# Substitutions in a nanobody modelled against an acyl carrier protein

The target was an acyl carrier protein from Bacteroidota, a member of the family that carries growing acyl chains during biosynthesis.

Target sequence: MDNKKLKETIISVVEDFFEDELEIEFDKSVTDCKLFGGDGPLDSMSLVTLLVNLEEVIEDEFNISLVLANEKAMSRRTSPFSRLNYLIDFILEEIQNSNEK

Starting nanobody: QVQLVESGGGLVQAGGSLRLSCAASGRTFSIHAVGWFRQAQGKEREFVATIILSDGSRYYTNSVKGRFTISRDDATNTVYLQMNSLKPEDTAIYYCAADTRGSTGGNIKPEAYNYWGQGTQVTVSS

The predicted pose of the binder on its target:
């Protein structure tokens, strides 16, 4: 698994979502970009849409089936979805755990 | 309670620049985000830019990309919108807004903001 290519793919999906779905500028130079939560641009519905987009792209490009948009993850008070770098780390961990089982 | 006062609007020729100011007073320590919105005649109020005060993260609507810059001066509790390369399409009433509730996301939407200024007119002539 090429973690660099995966990271670049995740960033690209987030960028496309910001610019195409939210119609806001995405600054690629900000690695600690806020996503979901009180300080970020995403609400619950837009977060779910982003996560579904990520699941689809990752399956298409890496042939890995993930479920990121699940009830347990969405109910957490401290979310891995609050910042771009946390989201990237979470996806990497989920893929690694899936491969080990 | 927070009060917001906009200033710096006016008439400018296309290609020109203006800097809007949003001076905040009252319980300013409770402000989580400051946003600029604009409303052209006959249209709904639309998002322009926001700054998150905790870390300075900034978001802009696509149509102002590379032309507008939001910034803040913590010493004076003032947020600025520097508008360069103005176009007639930028003509609108510009509103400053503050979120003191720490909304659960969606700070690009007017619903996330609970305090609003009275607005300042920006008119860009061709």
């Amino acid at each position: 698994m090429d973690n660099k290519k995966l990271k670049e793919t995740i960033i690209s999906v987030v960028e496309d979502f910001f610019e195409d779905e939210l119609e806001i500028e995405f600054d690629k130079s900000v690695t600690d970009c806020k996503l979901f939560g009180g300080d970020g641009p995403l609400d619950s519905m837009s977060l779910v849409t982003l996560l579904v987009n990520l699941e689809e792209v990752i399956e298409d490009e890496f042939n890995i089936s993930l479920v990121l948009a699940n009830e347990k993850a969405m109910s957490r008070r401290t979310s891995p979805f609050s910042r771009l770098n946390y989201l990237i780390d979470f996806i990497l961990e989920e893929i690694q755990n899936s491969n080990e089982k | 309670q927070v009060q917001l006062v906009e200033s710096g609007g006016g008439l400018v020729q296309a290609g020109g620049s203006l800097r809007l100011s949003c001076a905040a007073s009252g319980r300013t320590f409770s402000i989580h985000a400051v946003g600029w919105f604009r409303q052209a005649q006959g249209k709904e109020r639309e998002f322009v830019a926001t700054i998150i005060l905790s870390d300075g993260s900034r978001y802009y609507t696509n149509s102002v990309k590379g032309r507008f810059t939001i910034s803040r001066d913590d010493a004076t509790n003032t947020v600025y919108l520097q508008m360069n390369s103005l176009k007639p399409e930028d003509t609108a009433i510009y509103y400053c807004a503050a979120d003191t509730r720490g909304s659960t996301g969606g700070n690009i939407k007017p619903e996330a903001y609970n305090y609003w200024g009275q607005g300042t007119q920006v008119t860009v002539s061709s």

The site was acidic and consisted mostly of loops. One stretch of the target ran from helical Glu19 and Leu22 into Glu23, Ile24 and Glu25, and another included Lys34 and the segment from Gly38 to Asp43. The nanobody met it with CDR2, CDR3 and neighbouring framework residues. Positions are numbered sequentially along each chain, without an antibody numbering scheme.

All structures were computed, and each verdict reflects a prediction about the interface rather than a measured affinity. Every candidate was made from, and compared with, the best design so far, called the parent.

## Serine 57 to tyrosine, aspartate 99 to glutamate and glycine 106 to alanine

The first candidate combined these substitutions in CDR2 and CDR3. Ser57 had only grazed the target's Lys34, Asp99 had no lasting contact, and Gly106 had formed backbone hydrogen bonds with the target's Gly40 and Leu42. The combination was predicted to strengthen binding and became the parent.

Tyr57 lay against Lys34, while Ala106 kept the Gly40 bond and met Asp43. Glu99 still made no persistent contact. The nanobody's Tyr59 gained a hydrogen bond to the target's Asp39 backbone, and its Ile108 reached Pro41. Closer packing may have helped, although no single substitution could be credited.

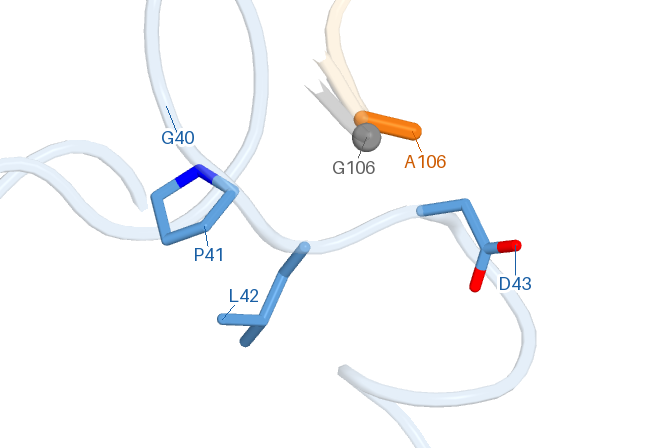
Glycine 106 to alanine beside target Gly40, Pro41 and Asp43, with the old residue in gray, the new one in orange and the target's residues in blue. The close-ups each come from a single predicted structure, whose polar contacts are dashed; the discussion ignores those that don't recur across predictions.

## Tyrosine 59 to histidine

Tyr59, in CDR2, rested on the target's Pro41 and hydrogen-bonded to its Asp39 backbone. With histidine there, the candidate was a far poorer predicted binder and had no reliable pose. The smaller ring probably could not both cover the proline and reach the backbone.

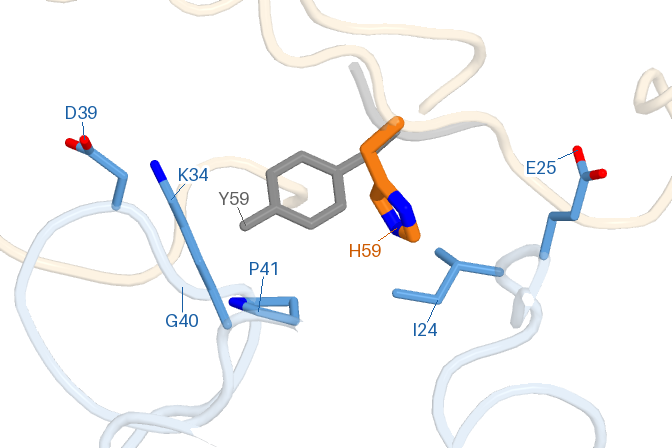
Tyrosine 59 to histidine, overlaid on the parent's pose, near target Asp39 and Pro41.

## Alanine 106 to tryptophan

Tryptophan replaced Ala106, which lay against the target's Asp43 and shared a backbone hydrogen bond with Gly40. Predicted binding weakened sharply, and no convincing complex emerged. CDR3 ran close to the target backbone here, probably leaving too little room for an indole.

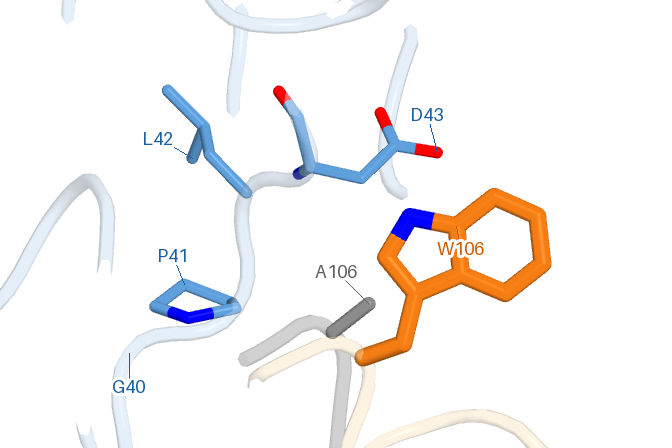
Alanine 106 to tryptophan beside target Gly40, Pro41 and Asp43.

## Tyrosine 57 to arginine

The nanobody's Tyr57, which leaned on the target's Lys34, was exchanged for arginine. This candidate was predicted to bind much worse, and its placement was uncertain. Although the site was acidic overall, the immediate neighbour was a lysine, so the substitution plausibly traded ring packing for charge repulsion.

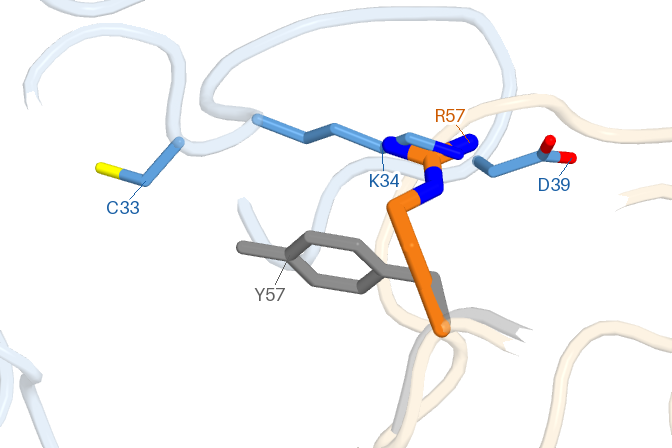
Tyrosine 57 to arginine, overlaid on the parent's pose, near target Lys34 and Asp39.

## Isoleucine 52 to asparagine

Asparagine took the place of Ile52, a CDR2 residue in contact with the target's Asp39. The result was a much poorer predicted binder with no settled pose. An amide can hydrogen-bond to aspartate, but the shape and nonpolar surface of isoleucine apparently mattered more.

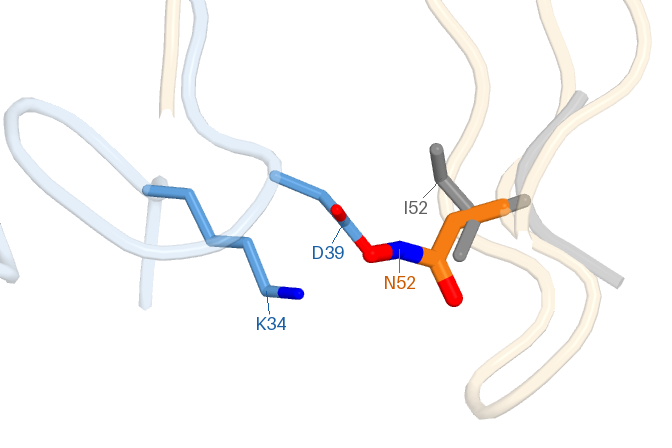
Isoleucine 52 to asparagine beside target Lys34 and Asp39.

## Asparagine 107 to proline

In CDR3, Asn107 hydrogen-bonded to the backbone of the target's Asp39. Substituting proline was predicted to strengthen binding, and this candidate became the parent.

Pro107 packed against Asp39, and the surrounding contacts shifted. The nanobody's Ser103, Thr104 and Tyr57 gained hydrogen bonds involving the target's Gly38, Asp39 and Lys34, respectively. Its Ala106 withdrew from Gly40 and Asp43, and its Asp55 no longer sat near the like-charged Asp39. Nonpolar packing and the resettled loop seem to have outweighed the lost bonds.

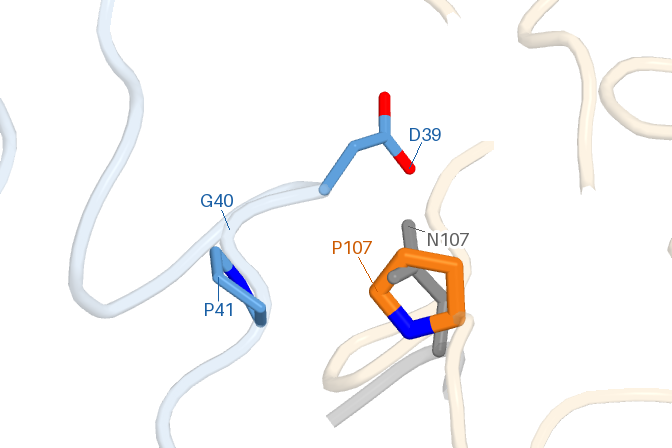
Asparagine 107 to proline beside target Asp39, Gly40 and Pro41.

## Aspartate 55 to leucine, tyrosine 57 to lysine and serine 103 to histidine

Before these substitutions, Asp55 formed a salt bridge with the target's Lys34, Tyr57 lay along that lysine and bonded to its backbone, and Ser103 bonded to the target's Gly38 backbone. Together they were predicted to weaken binding greatly, leaving no dependable pose. Removing the lysine's acidic partner while placing a positive charge beside it was a likely cause, though His103 may also have contributed.

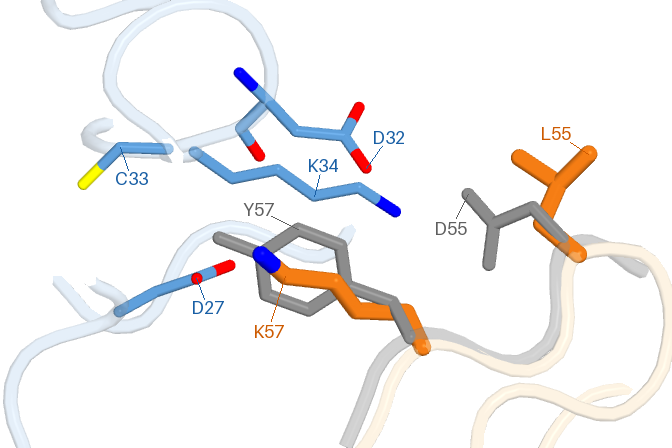
Tyrosine 57 to lysine and aspartate 55 to leucine, overlaid on the parent's pose, near target Asp32 and Lys34.

## Tyrosine 59 to alanine, threonine 104 to lysine and proline 107 to glutamine

Each residue replaced here touched the target's Asp39, Tyr59 and Thr104 through hydrogen bonds and Pro107 through packing. Tyr59 also covered Pro41. The candidate was predicted to bind far worse and could not be placed with confidence. Losing the tyrosine ring might have sufficed, given the histidine result, but the effects were not separable.

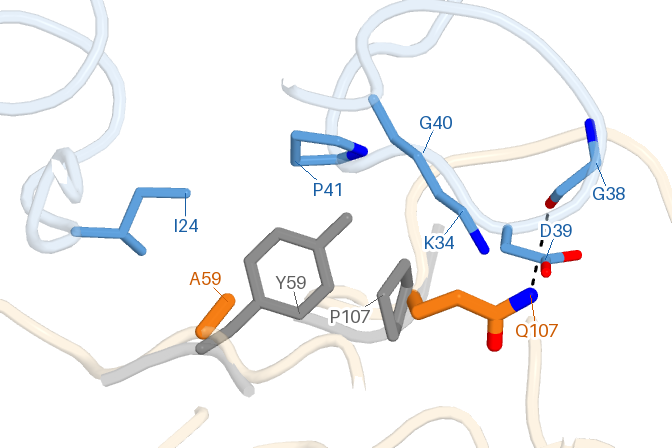
Tyrosine 59 to alanine and proline 107 to glutamine near target Asp39, Gly40 and Pro41.

## Isoleucine 108 to arginine

Ile108, in CDR3, bridged the target's Ile24 and Pro41. Arginine in its place gave a far poorer predicted binder, without a credible pose. These target residues formed a hydrophobic patch amid the acids, where a long, charged side chain was probably costly to bury.

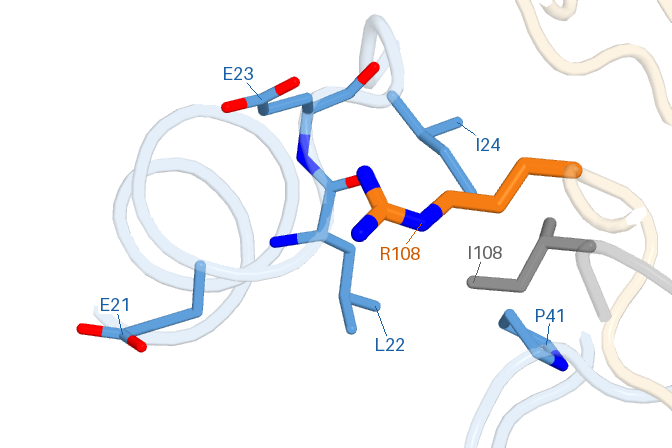
Isoleucine 108 to arginine near target Leu22, Ile24 and Pro41.

## Tyrosine 59 to aspartate

Aspartate was substituted for Tyr59, which still touched the target's Pro41 and bonded to the Asp39 backbone. Predicted binding fell steeply, and the complex was poorly defined. As with histidine, the shorter side chain presumably failed to span these contacts, and it also brought negative charge toward an acidic loop.

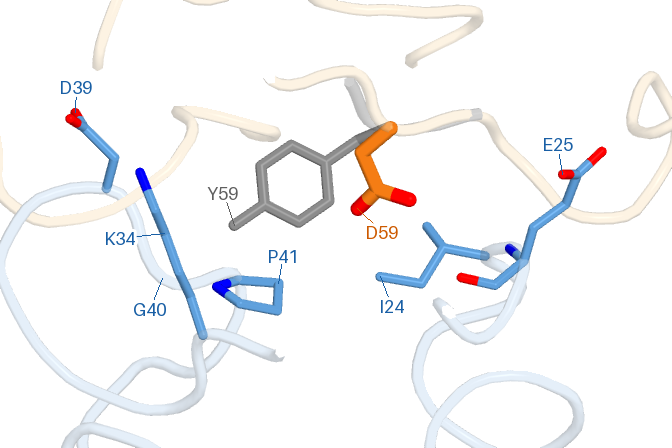
Tyrosine 59 to aspartate, overlaid on the parent's pose, near target Glu25, Asp39 and Pro41.

## Proline 107 to methionine

Methionine replaced Pro107, which sat against the target's Asp39. Predicted binding was essentially unchanged, and the parent was retained.

Met107 also packed on Asp39 and added a backbone hydrogen bond with Gly40, while the nanobody's Ala106 regained Gly40 and Asp43. In exchange, its His32 lost packing on Asp39, Tyr57 and Thr104 lost hydrogen bonds, and Asp55 again approached Asp39. These changes apparently balanced, suggesting that nonpolar contact at 107 mattered more than proline's rigidity.

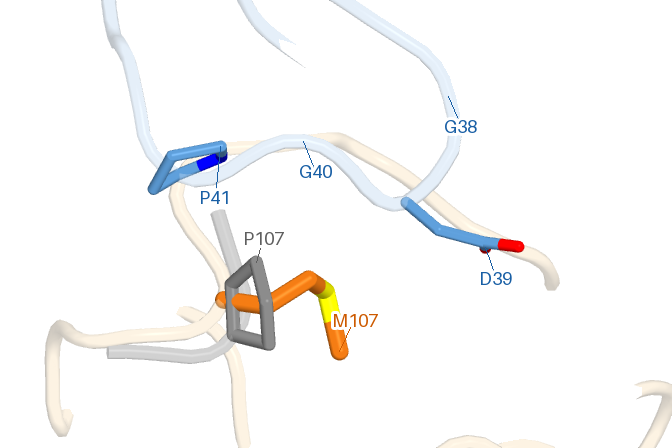
Proline 107 to methionine beside target Asp39, Gly40 and Pro41.

## Isoleucine 52 to leucine, threonine 104 to isoleucine and alanine 106 to isoleucine

In the parent, Ile52 touched the target's Asp39, Thr104 hydrogen-bonded to it, and Ala106 only brushed Gly38, Gly40 and Pro41. The combined substitutions were predicted to weaken binding severely, and no trustworthy pose was found. Loss of the threonine hydroxyl, crowding at 106 or altered branching at 52 could each have been responsible.

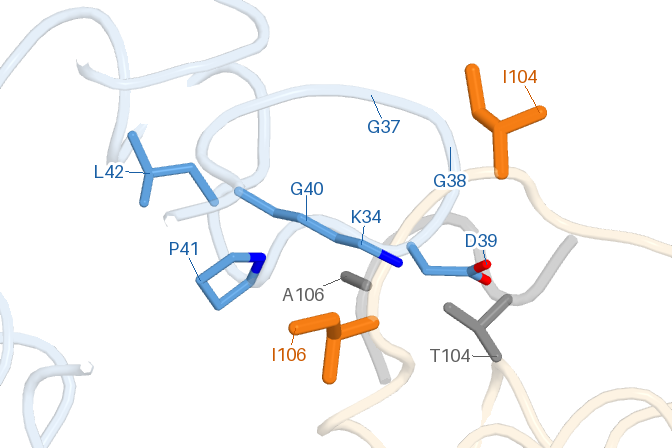
Threonine 104 to isoleucine and alanine 106 to isoleucine, overlaid on the parent's pose, near target Gly38, Asp39 and Pro41.

## Alanine 106 to proline

Ala106, only lightly in touch with the target's Gly38, Gly40 and Pro41, was changed to proline. The candidate was a better predicted binder and was carried forward as the parent.

Pro106 nestled against Pro41 and Asp43. The nanobody's Ser103 exchanged its hydrogen bond to Gly38 for packing there and bonded to Asp39, which Thr104 released. The compact ring probably filled space that alanine had left open, and it may have steadied CDR3.

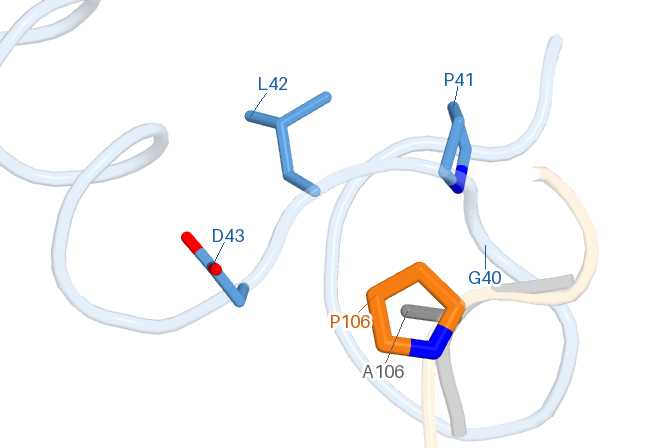
Alanine 106 to proline beside target Pro41 and Asp43.

## Tyrosine 57 to methionine

This candidate carried methionine in place of Tyr57, which lay along the target's Lys34 and bonded to its backbone. It was predicted to bind much worse, with no well-defined pose. Methionine is uncharged, so repulsion could not account for both this result and the arginine one. The flat ring and its hydroxyl were the likelier common loss.

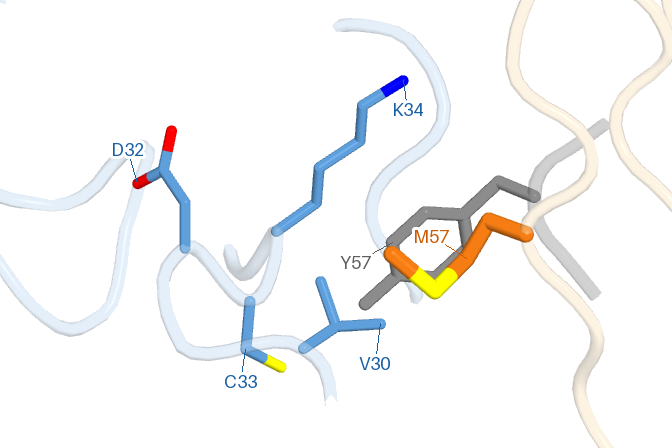
Tyrosine 57 to methionine near target Cys33 and Lys34.

## Serine 103 to threonine, proline 107 to leucine and isoleucine 108 to valine

These substitutions all fell in CDR3, where Ser103 met the target's Gly38 and Asp39, Pro107 touched Asp39, and Ile108 spanned Ile24 and Pro41. The candidate was a much poorer predicted binder.

Leu107 still touched Asp39, but Thr103 held no stable contact and Val108 reached only Ile24. The nanobody's His32 and Phe47 also lost their packing on Asp39 and Ile24, respectively. Modest changes in shape appeared to have loosened the fit in several places, although their individual shares were unknown.

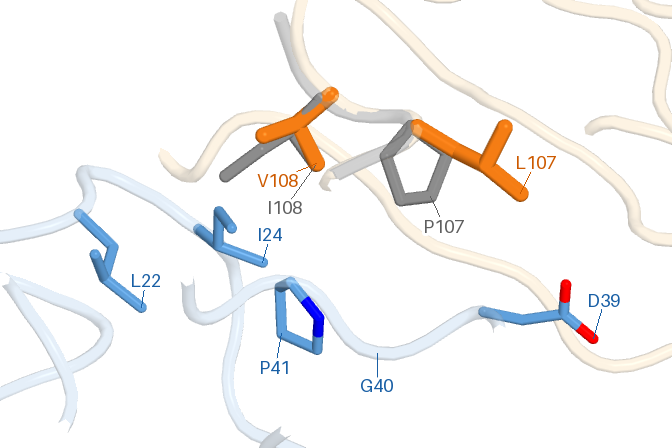
Isoleucine 108 to valine and proline 107 to leucine near target Ile24, Asp39 and Pro41.

## Proline 106 to leucine

Leucine was substituted for Pro106, which rested on the target's Pro41 and Asp43. Predicted binding was far weaker, and the nanobody found no assured placement. Taken with the tryptophan result, this suggested a shallow space that admitted glycine, alanine or proline but not a longer side chain.

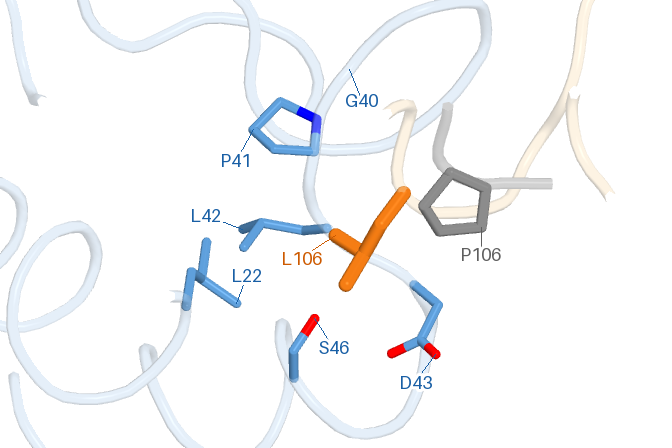
Proline 106 to leucine near target Pro41, Leu42 and Asp43.

## Isoleucine 52 to leucine, tyrosine 57 to valine and isoleucine 108 to valine

Before substitution, Ile52 contacted the target's Asp39, Tyr57 engaged Lys34, and Ile108 lay across Ile24 and Pro41. The candidate was predicted to bind far worse and lacked a reliable pose. All the new side chains were hydrophobic, which suggested that size and shape also counted. Losing Tyr57 might alone have been enough.

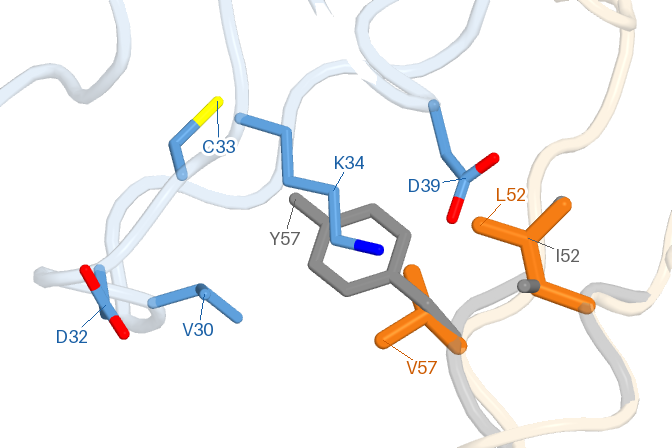
Tyrosine 57 to valine and isoleucine 52 to leucine, overlaid on the parent's pose, near target Lys34 and Asp39.

## Histidine 32 to glutamate, tyrosine 57 to phenylalanine and serine 103 to threonine

His32, in CDR1, and Ser103 both hydrogen-bonded to the target's Asp39, while Tyr57 bonded to the Lys34 backbone. Replacing them together was predicted to weaken binding greatly, and the pose was unresolved. Glu32 would have faced a like charge and Phe57 lacked a hydroxyl, but neither effect was isolated from the other or from Thr103.

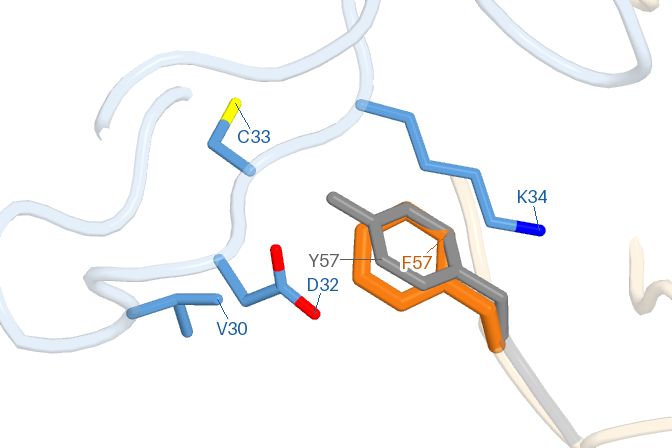
Tyrosine 57 to phenylalanine, overlaid on the parent's pose, near target Cys33 and Lys34.

## The resulting design and the preferences of the site

The best design overall arose from alanine 106 to proline, and differed from the start by Tyr57, Glu99, Pro106 and Pro107. It was a far better predicted binder than the starting nanobody, although confidence in its modelled interface was only moderate.

Final nanobody: QVQLVESGGGLVQAGGSLRLSCAASGRTFSIHAVGWFRQAQGKEREFVATIILSDGYRYYTNSVKGRFTISRDDATNTVYLQMNSLKPEDTAIYYCAAETRGSTGPPIKPEAYNYWGQGTQVTVSS

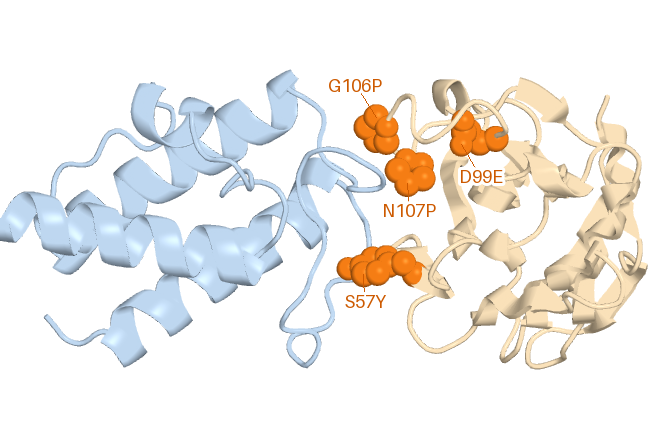
The whole final complex, with the target in pale blue, the nanobody in pale orange and side chains that differ from the start as orange spheres.

The predictions favored a binder that closely enclosed the target's Asp39, with His32 and Ser103 supplying hydrogen bonds, Ile52 providing packing, and a nonpolar proline or methionine at 107. Around the target's Pro41 they favored tyrosine at 59, a compact residue at 106, preferably proline, and isoleucine at 108 reaching across to Ile24. The target's Lys34 was best matched by Tyr57 alongside an acidic Asp55, though the latter was never changed alone. Framework residues Phe47, Tyr60, Thr61, Asn62 and Lys65 held the target stretch from Glu19 to Glu25 and remained untested.

The predictions disfavored bulk at 106, a polar amide at 52, and the replacements tried for either tyrosine. They also disfavored arginine at 57 or 108, despite the target's acidity, which suggests that a binder should match the local shape and chemistry of this site ahead of its net charge.